The target was the flagellar biosynthesis regulator FlaF from Pseudomonadota.

Target sequence: MEKETLTGRDLEASVLLKAAQKLFEARHRLASEKDVSALDEALRYNQRIWTLFQSELGEPTNPLPQPIKENLLALIGFIDRRTFALMSDPSPARIDVLIEINRNIASGLQARSGPVLAQETSG

Starting nanobody, the first reference (both chains numbered sequentially): QVQLQESGGGLVQAGGSLRLSCAGSGRTLGDLSLAWFRQAPGKEREFVSSILRGSSVTVYRDSVKGRFTIARDNAANAVYLQMNSLKPEDTAVYYCAALDYSVMRVYWGQGTQVTVSS

The predicted pose of the binder on its target:
């Protein structure tokens, strides 16, 4: 079976899943060892991805319908609030929400019928 | 580093309004996500509102939606919290916070007291 060529949606999905993996590792260490050392790196990686997506949603040529852009920007705002909370008071439950968001968005991108989060991600 | 200084707190009657200001120094706030938190005596610090870096996207705690408005002013290097229809439950020390994603650090102000009398 031939390897599928990466597209903007496939690349976006892969980085979201990598961020979910980093968050899952950090969640595990926090829950089982009360160790916060991996959380900073996981959050930094996750916020870099979502900041890139925010920039792409703001591009004038982004073809997504305005209601979809608004919903995605609201989601980014929610992710930001969770990051503030985690930096102030780490909690496995708050990490779980971020993991779920990343996995759900990545799944939608891989369905190939879902909207593109960004017009051009030329990595 | 960024330093944050809150102002605009005070004593106000229930139903009244206050506008809190948070001035940044040491660097520009425009690239940072900004937030207001509050802490009442004997309670944990709680999220009030935030504004996402580089945008007008805002998030509010449910209990303040429709009454409070957060706004960024890049020219003044500041963030504001307009608080309307104040209730005694809103009495707290209000803190300004900035999140720098490049280093994942939260910077806190020293707080400003808001007291809402019945």
């Amino acid at each position: 079976m031939e390897k599928e060529t990466l597209t903007g949606r496939d690349l976006e999905a892969s980085v979201l899943l990598k961020a979910a993996q980093k968050l899952f590792e950090a969640r595990h260490r926090l829950a089982s060892e009360k160790d916060v050392s991996a959380l900073d790196e996981a959050l930094r990686y996750n916020q870099r991805i979502w900041t890139l997506f925010q920039s792409e949603l703001g591009e004038p040529t982004n073809p997504l319908p305005q209601p979809i852009k608004e919903n995605l920007l609201a989601l980014i705002g929610f992710i930001d609030r969770r990051t503030f909370a985690l930096m102030s008071d780490p909690s496995p439950a708050r990490i779980d929400v971020l993991i779920e968001i990343n996995r759900n968005i990545a799944s939608g991108l891989q369905a190939r019928s879902g909207p593109v989060l960004a017009q051009e991600t030329s990595g | 580093q960024v330093q944050l200084q809150e102002s605009g707190g005070g004593l106000v009657q229930a139903g009244g309004s206050l506008r809190l200001s948070c001035a940044g120094s040491g660097r520009t706030l425009g690239d940072l996500s900004l937030a207001w938190f509050r802490q009442a005596p004997g309670k944990e610090r709680e999220f009030v509102s935030s504004i996402l870096r580089g945008s007008s996207v805002t998030v509010y705690r449910d209990s303040v939606k429709g009454r409070f408005t957060i706004a960024r002013d890049n020219a003044a290097n500041a963030v504001y919290l307009q608080m309307n229809s104040l209730k005694p439950e809103d009495t707290a020390v209000y803190y300004c916070a900035a999140l720098d994603y490049s280093v994942m650090r939260v910077y806190w102000g020293q707080g400003t007291q808001v007291t809402v009398s019945s």

All structures and binding outcomes described here were predicted computationally, not measured.

## Trial 1

The binder's CDR3 received Y to T at position 101 and V to W at position 103. Y101 had packed against target Q47 and T83 and hydrogen-bonded to D80, while V103 grazed target R44. As a result of these changes, predicted affinity decreased. No reliable pose emerged. Threonine may have been too short to reach polar partners, or tryptophan too bulky.

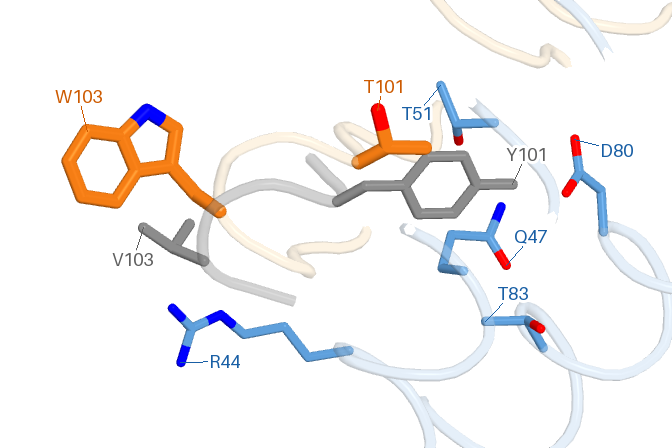
Y to T at position 101 and V to W at position 103 near target R44, Q47 and D80, with old side chains gray, new ones orange and target residues blue. In every panel, a dashed line is a polar contact in that particular model; only those that persist from model to model count as bonds in the text.

## Trial 2

This trial combined V to I at position 57, which contacted target L73 from CDR2, with Y to L at position 101. Predicted binding by the variant trailed that of the reference. Its placement was uncertain, possibly because leucine cannot hydrogen-bond through its side chain.

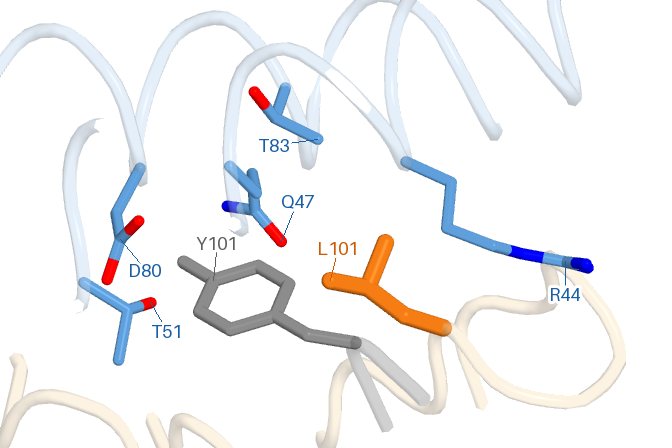
Y to L at position 101, with target Q47, T51, D80 and T83.

## Trial 3

The changes were S to R at position 33 in CDR1 and L to I at position 99 in CDR3. S33 had hydrogen-bonded to target D80 and touched F84, and L99 lay against target T83, F84 and M87. Here the pair lowered predicted binding. No dependable pose was found. Although arginine complements aspartate in charge, it may not have fitted the serine's space.

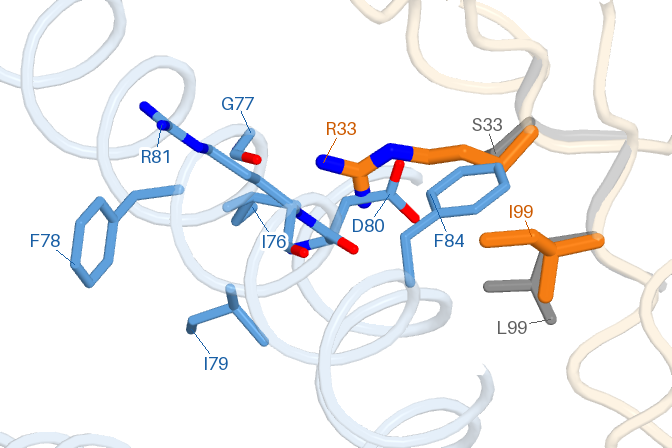
S to R at position 33 and L to I at position 99, overlaid on the reference pose near target D80, R81 and F84.

## Trial 4

Y to L at position 101 was paired with R to K at position 105, a CDR3 residue that brushed target M87. The variant's predicted grip on the target loosened. It could not be placed with confidence. The second change was conservative, so suspicion again fell on the nonpolar leucine.

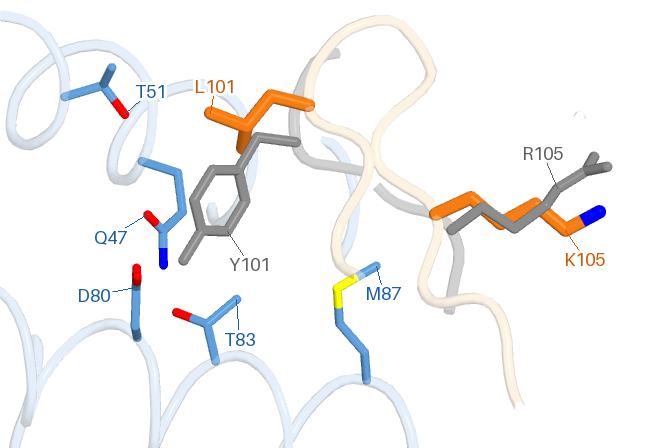
Y to L at position 101 and R to K at position 105, with target Q47, D80 and M87.

## Trial 5

S to Y at position 33 accompanied L to M at position 52, where the CDR2 leucine rested on target Q54, I76 and D80. After these changes, predicted affinity was lower. The binding mode was unresolved, but tyrosine plausibly crowded target D80 and F84.

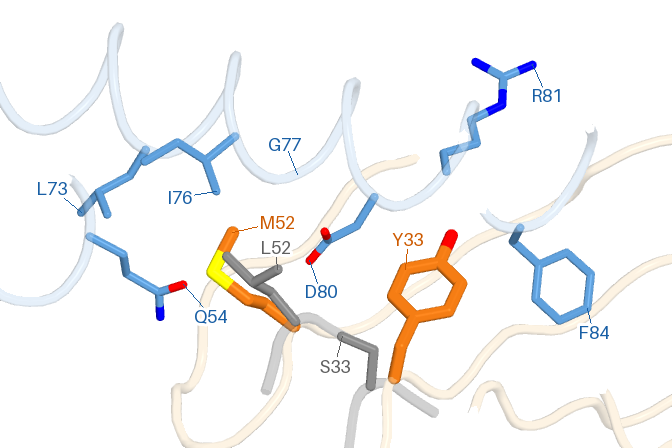
S to Y at position 33 and L to M at position 52, with target Q54, I76, D80 and F84.

## Trial 6

The binder received L to I at position 52 and V to I at position 106, whose CDR3 valine only skimmed target M87. With these changes, predicted affinity roughly held. I52 kept the leucine's partners, and I106 reached target F84, M87 and S88. The added packing brought no clear net benefit, and neither change was kept.

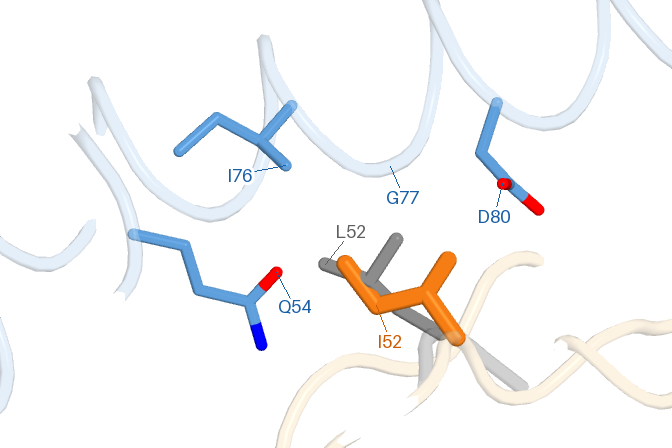
L to I at position 52, with target Q54, I76, G77 and D80.

## Trial 7

S to D at position 33 and Y to T at position 101 replaced two hydrogen-bond partners of target D80. Predicted binding by this variant fell short of the reference. No credible pose resulted. Repulsion between the new aspartate and target D80 was a possible cause, although the threonine could also have contributed.

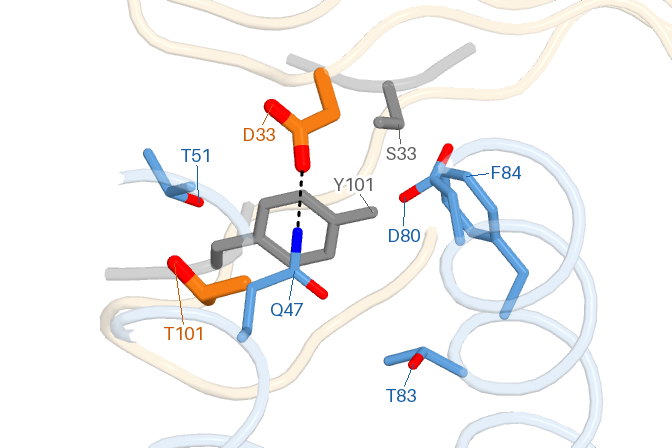
S to D at position 33 and Y to T at position 101, with target Q47, D80 and F84.

## Trial 8

Y to N at position 101 was combined with S to M at position 102. The tyrosine had contacted target Q47, D80 and T83, and the serine lightly touched R44. Here the changes raised predicted binding greatly, and both entered the reference.

N101 hydrogen-bonded to target Q47 and T51, while M102 still only grazed R44. Elsewhere, binder R53 gained a salt bridge with target D80, binder A97 met F84, and binder M104 met Q47. A compact amide may have suited this polar patch and left room for R53, though neither change was tested alone.

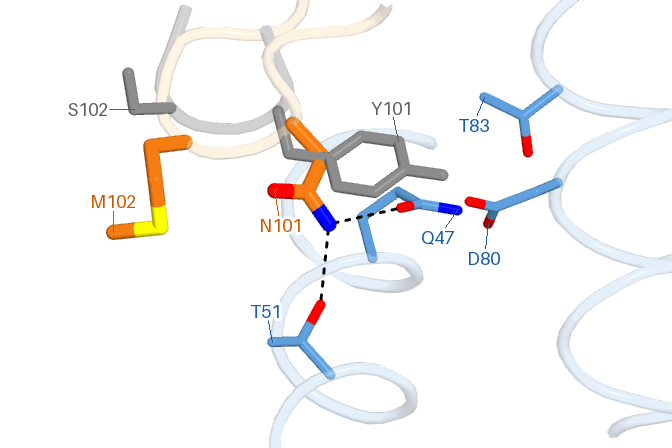
Y to N at position 101 and S to M at position 102, with target Q47, T51, D80 and T83.

## Trial 9

The changes were S to N at position 50, a CDR2 residue without a stable target contact, and V to L at position 106, which by then touched target F84 and M87. The variant's predicted grip tightened, and it became the reference.

N50 hydrogen-bonded to the backbone of target G77 and packed against R81 and F84. L106 extended to target S88, and binder R53 gained packing with T51. Both longer side chains probably filled gaps at the interface.

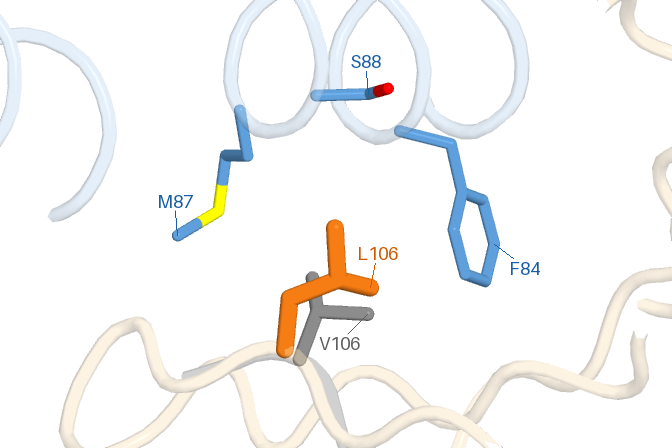
V to L at position 106, with target F84, M87 and S88.

## Trial 10

CDR2 received R to F at position 53 and V to P at position 59. R53 had hydrogen-bonded to target Q47, T51 and Q54 and paired with D80, while V59 lay against target G77 and R81. After these changes, predicted affinity was much lower. No trustworthy pose remained. Phenylalanine could not reproduce the arginine's polar network, and proline may have distorted the strand.

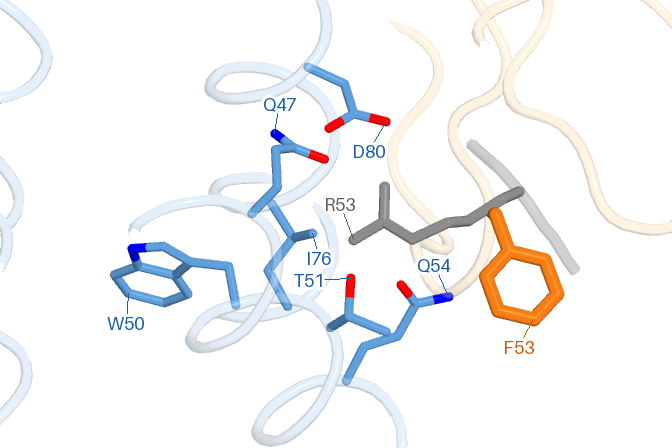
R to F at position 53, overlaid on the reference pose with target Q47, T51, Q54 and D80.

## Trial 11

N to S at position 50 and M to S at position 102 restored two starting residues. N50 had engaged target G77, R81 and F84, whereas M102 skimmed R44 and R48. As a result of the reversions, predicted affinity decreased.

S50 lost the hydrogen bond and only brushed target R81 and F84, and S102 made no lasting contact. Binder L52 gained target G77, but binder A97 lost F84. The missing asparagine was the likelier cause, given its more substantial contacts.

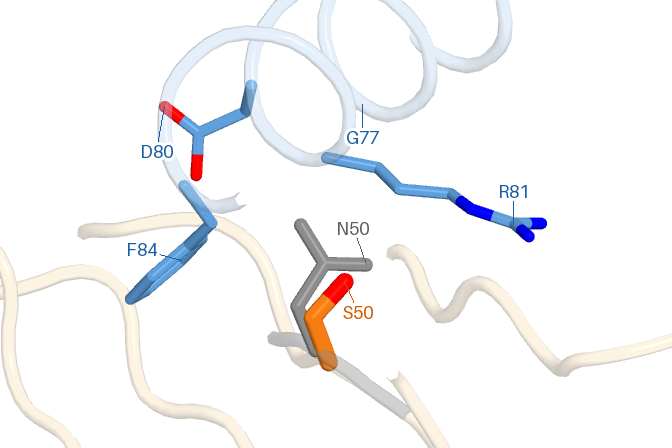
N to S at position 50, with target G77, D80, R81 and F84.

## Trial 12

This trial made L to Q at position 34 in CDR1 and A to V at position 97 in CDR3. L34 had grazed target F84, and A97 packed against it. Predicted binding by the variant surpassed that of the reference, and both changes were carried forward.

Each new residue kept its predecessor's contact. Binder W108 gained target S88, while binder R53 lost its packing with T51. Valine may have fitted the phenyl ring more snugly, but the contacts did not clearly explain the gain.

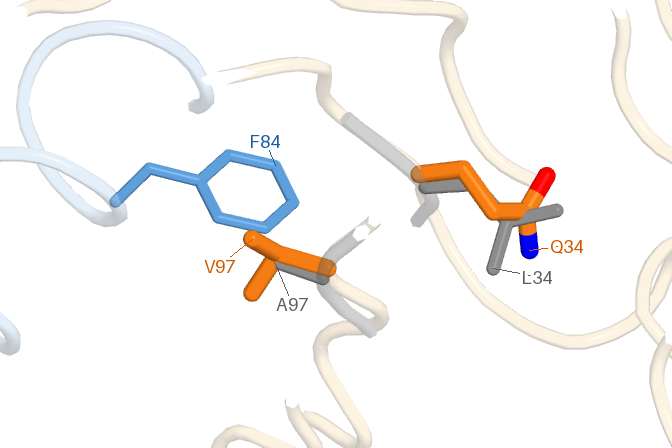
L to Q at position 34 and A to V at position 97, with target F84.

## Trial 13

V to I at position 57 and V to L at position 59 enlarged the residues facing target L73 and target G77 and R81, respectively. Here the changes lowered predicted binding. I57 still touched L73, while L59 kept G77 but exchanged R81 for F78. The extra bulk perhaps fitted this helix face less well.

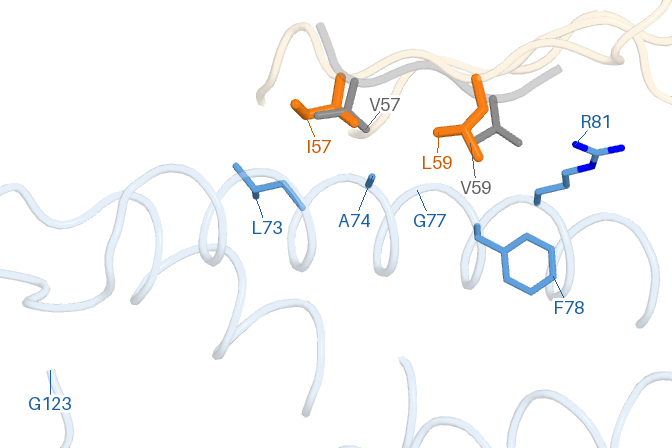
V to I at position 57 and V to L at position 59, with target L73, G77, F78 and R81.

## Trial 14

R to N at position 53 was paired with R to W at position 105. R53 had bonded to target T51, Q54 and D80, and R105 made glancing contact with M87. The variant's predicted grip loosened sharply. Its pose was unreliable. Asparagine probably lacked the reach and charge needed, although tryptophan may have added a penalty.

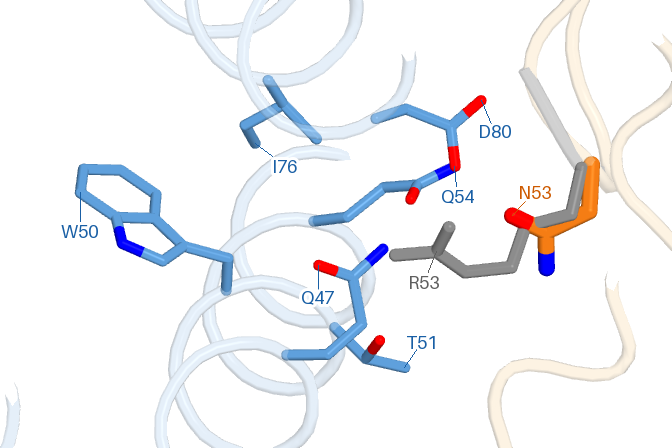
R to N at position 53, with target T51, Q54 and D80.

## Trial 15

The changes were R to H at position 53, the salt-bridge partner of target D80, and G to R at position 54, which brushed target Q54. After these changes, predicted affinity was lower.

H53 kept hydrogen bonds to target Q54 and packed against T51, but no longer hydrogen-bonded to T51 or paired with D80. Binder R54 only grazed the target. A new hydrogen bond from binder N50 to target D80 apparently did not make up for the lost salt bridge.

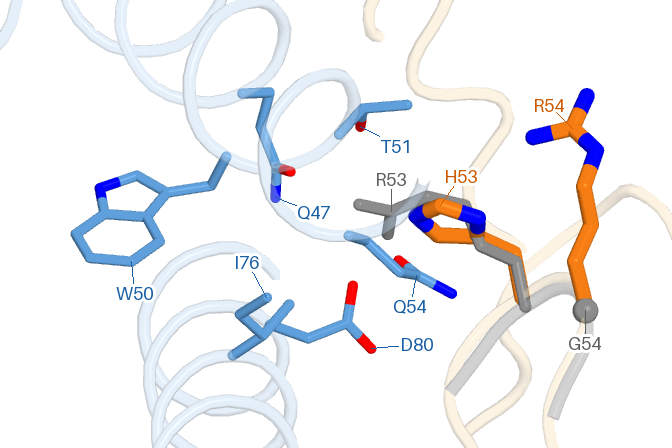
R to H at position 53 and G to R at position 54, with target T51, Q54 and D80.

## Trial 16

S to N at position 33, beside target D80 and F84, accompanied L to R at position 106, which lay against target F84, M87 and S88. As a result, predicted affinity decreased steeply. No convincing pose was obtained. Arginine likely suited the largely nonpolar patch poorly, and asparagine may have been too large for position 33.

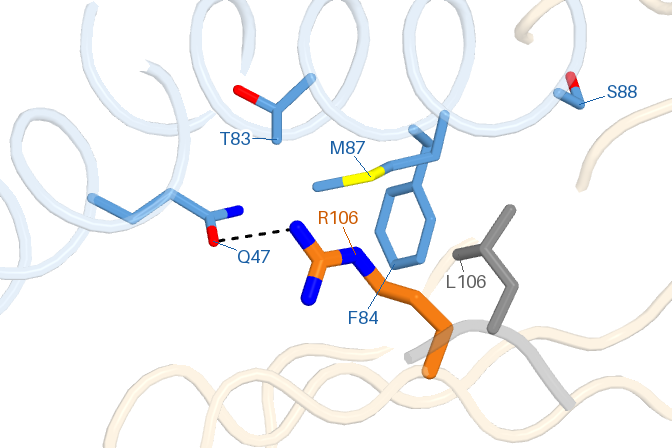
L to R at position 106, with target F84, M87 and S88.

## Final design and target preferences

The best design came from trial 12 and was predicted to bind far better than the start, with a confidently modelled interface. It carried Q34, N50, V97, N101, M102 and L106.

Final sequence: QVQLQESGGGLVQAGGSLRLSCAGSGRTLGDLSQAWFRQAPGKEREFVSNILRGSSVTVYRDSVKGRFTIARDNAANAVYLQMNSLKPEDTAVYYCVALDNMVMRLYWGQGTQVTVSS

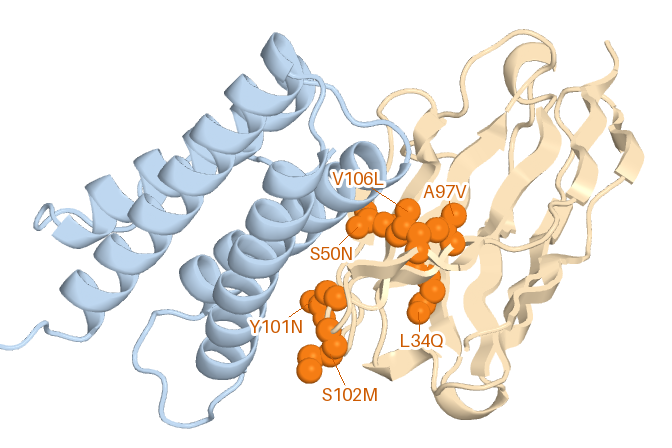
The final complex, with the target pale blue, the binder pale orange and side chains differing from the start as orange spheres.

Because changes came in pairs, the preferences at single positions remained inferences. The predictions favored nonpolar packing around target F84 and M87, supplied by binder A35, F37, V97, L99, M104 and L106. They also favored well-placed polar groups: a small serine at position 33 and a long, positive arginine at 53 for target D80, and compact amides at 50 for the G77 backbone and at 101 for Q47 and T51. Aliphatic residues suited position 52, against target I76, and valines suited 57 and 59, along target L73 to R81.

The predictions disfavored variants that enlarged binder S33, replaced R53, put leucine or threonine at 101, enlarged both 57 and 59, or placed a charge at 106.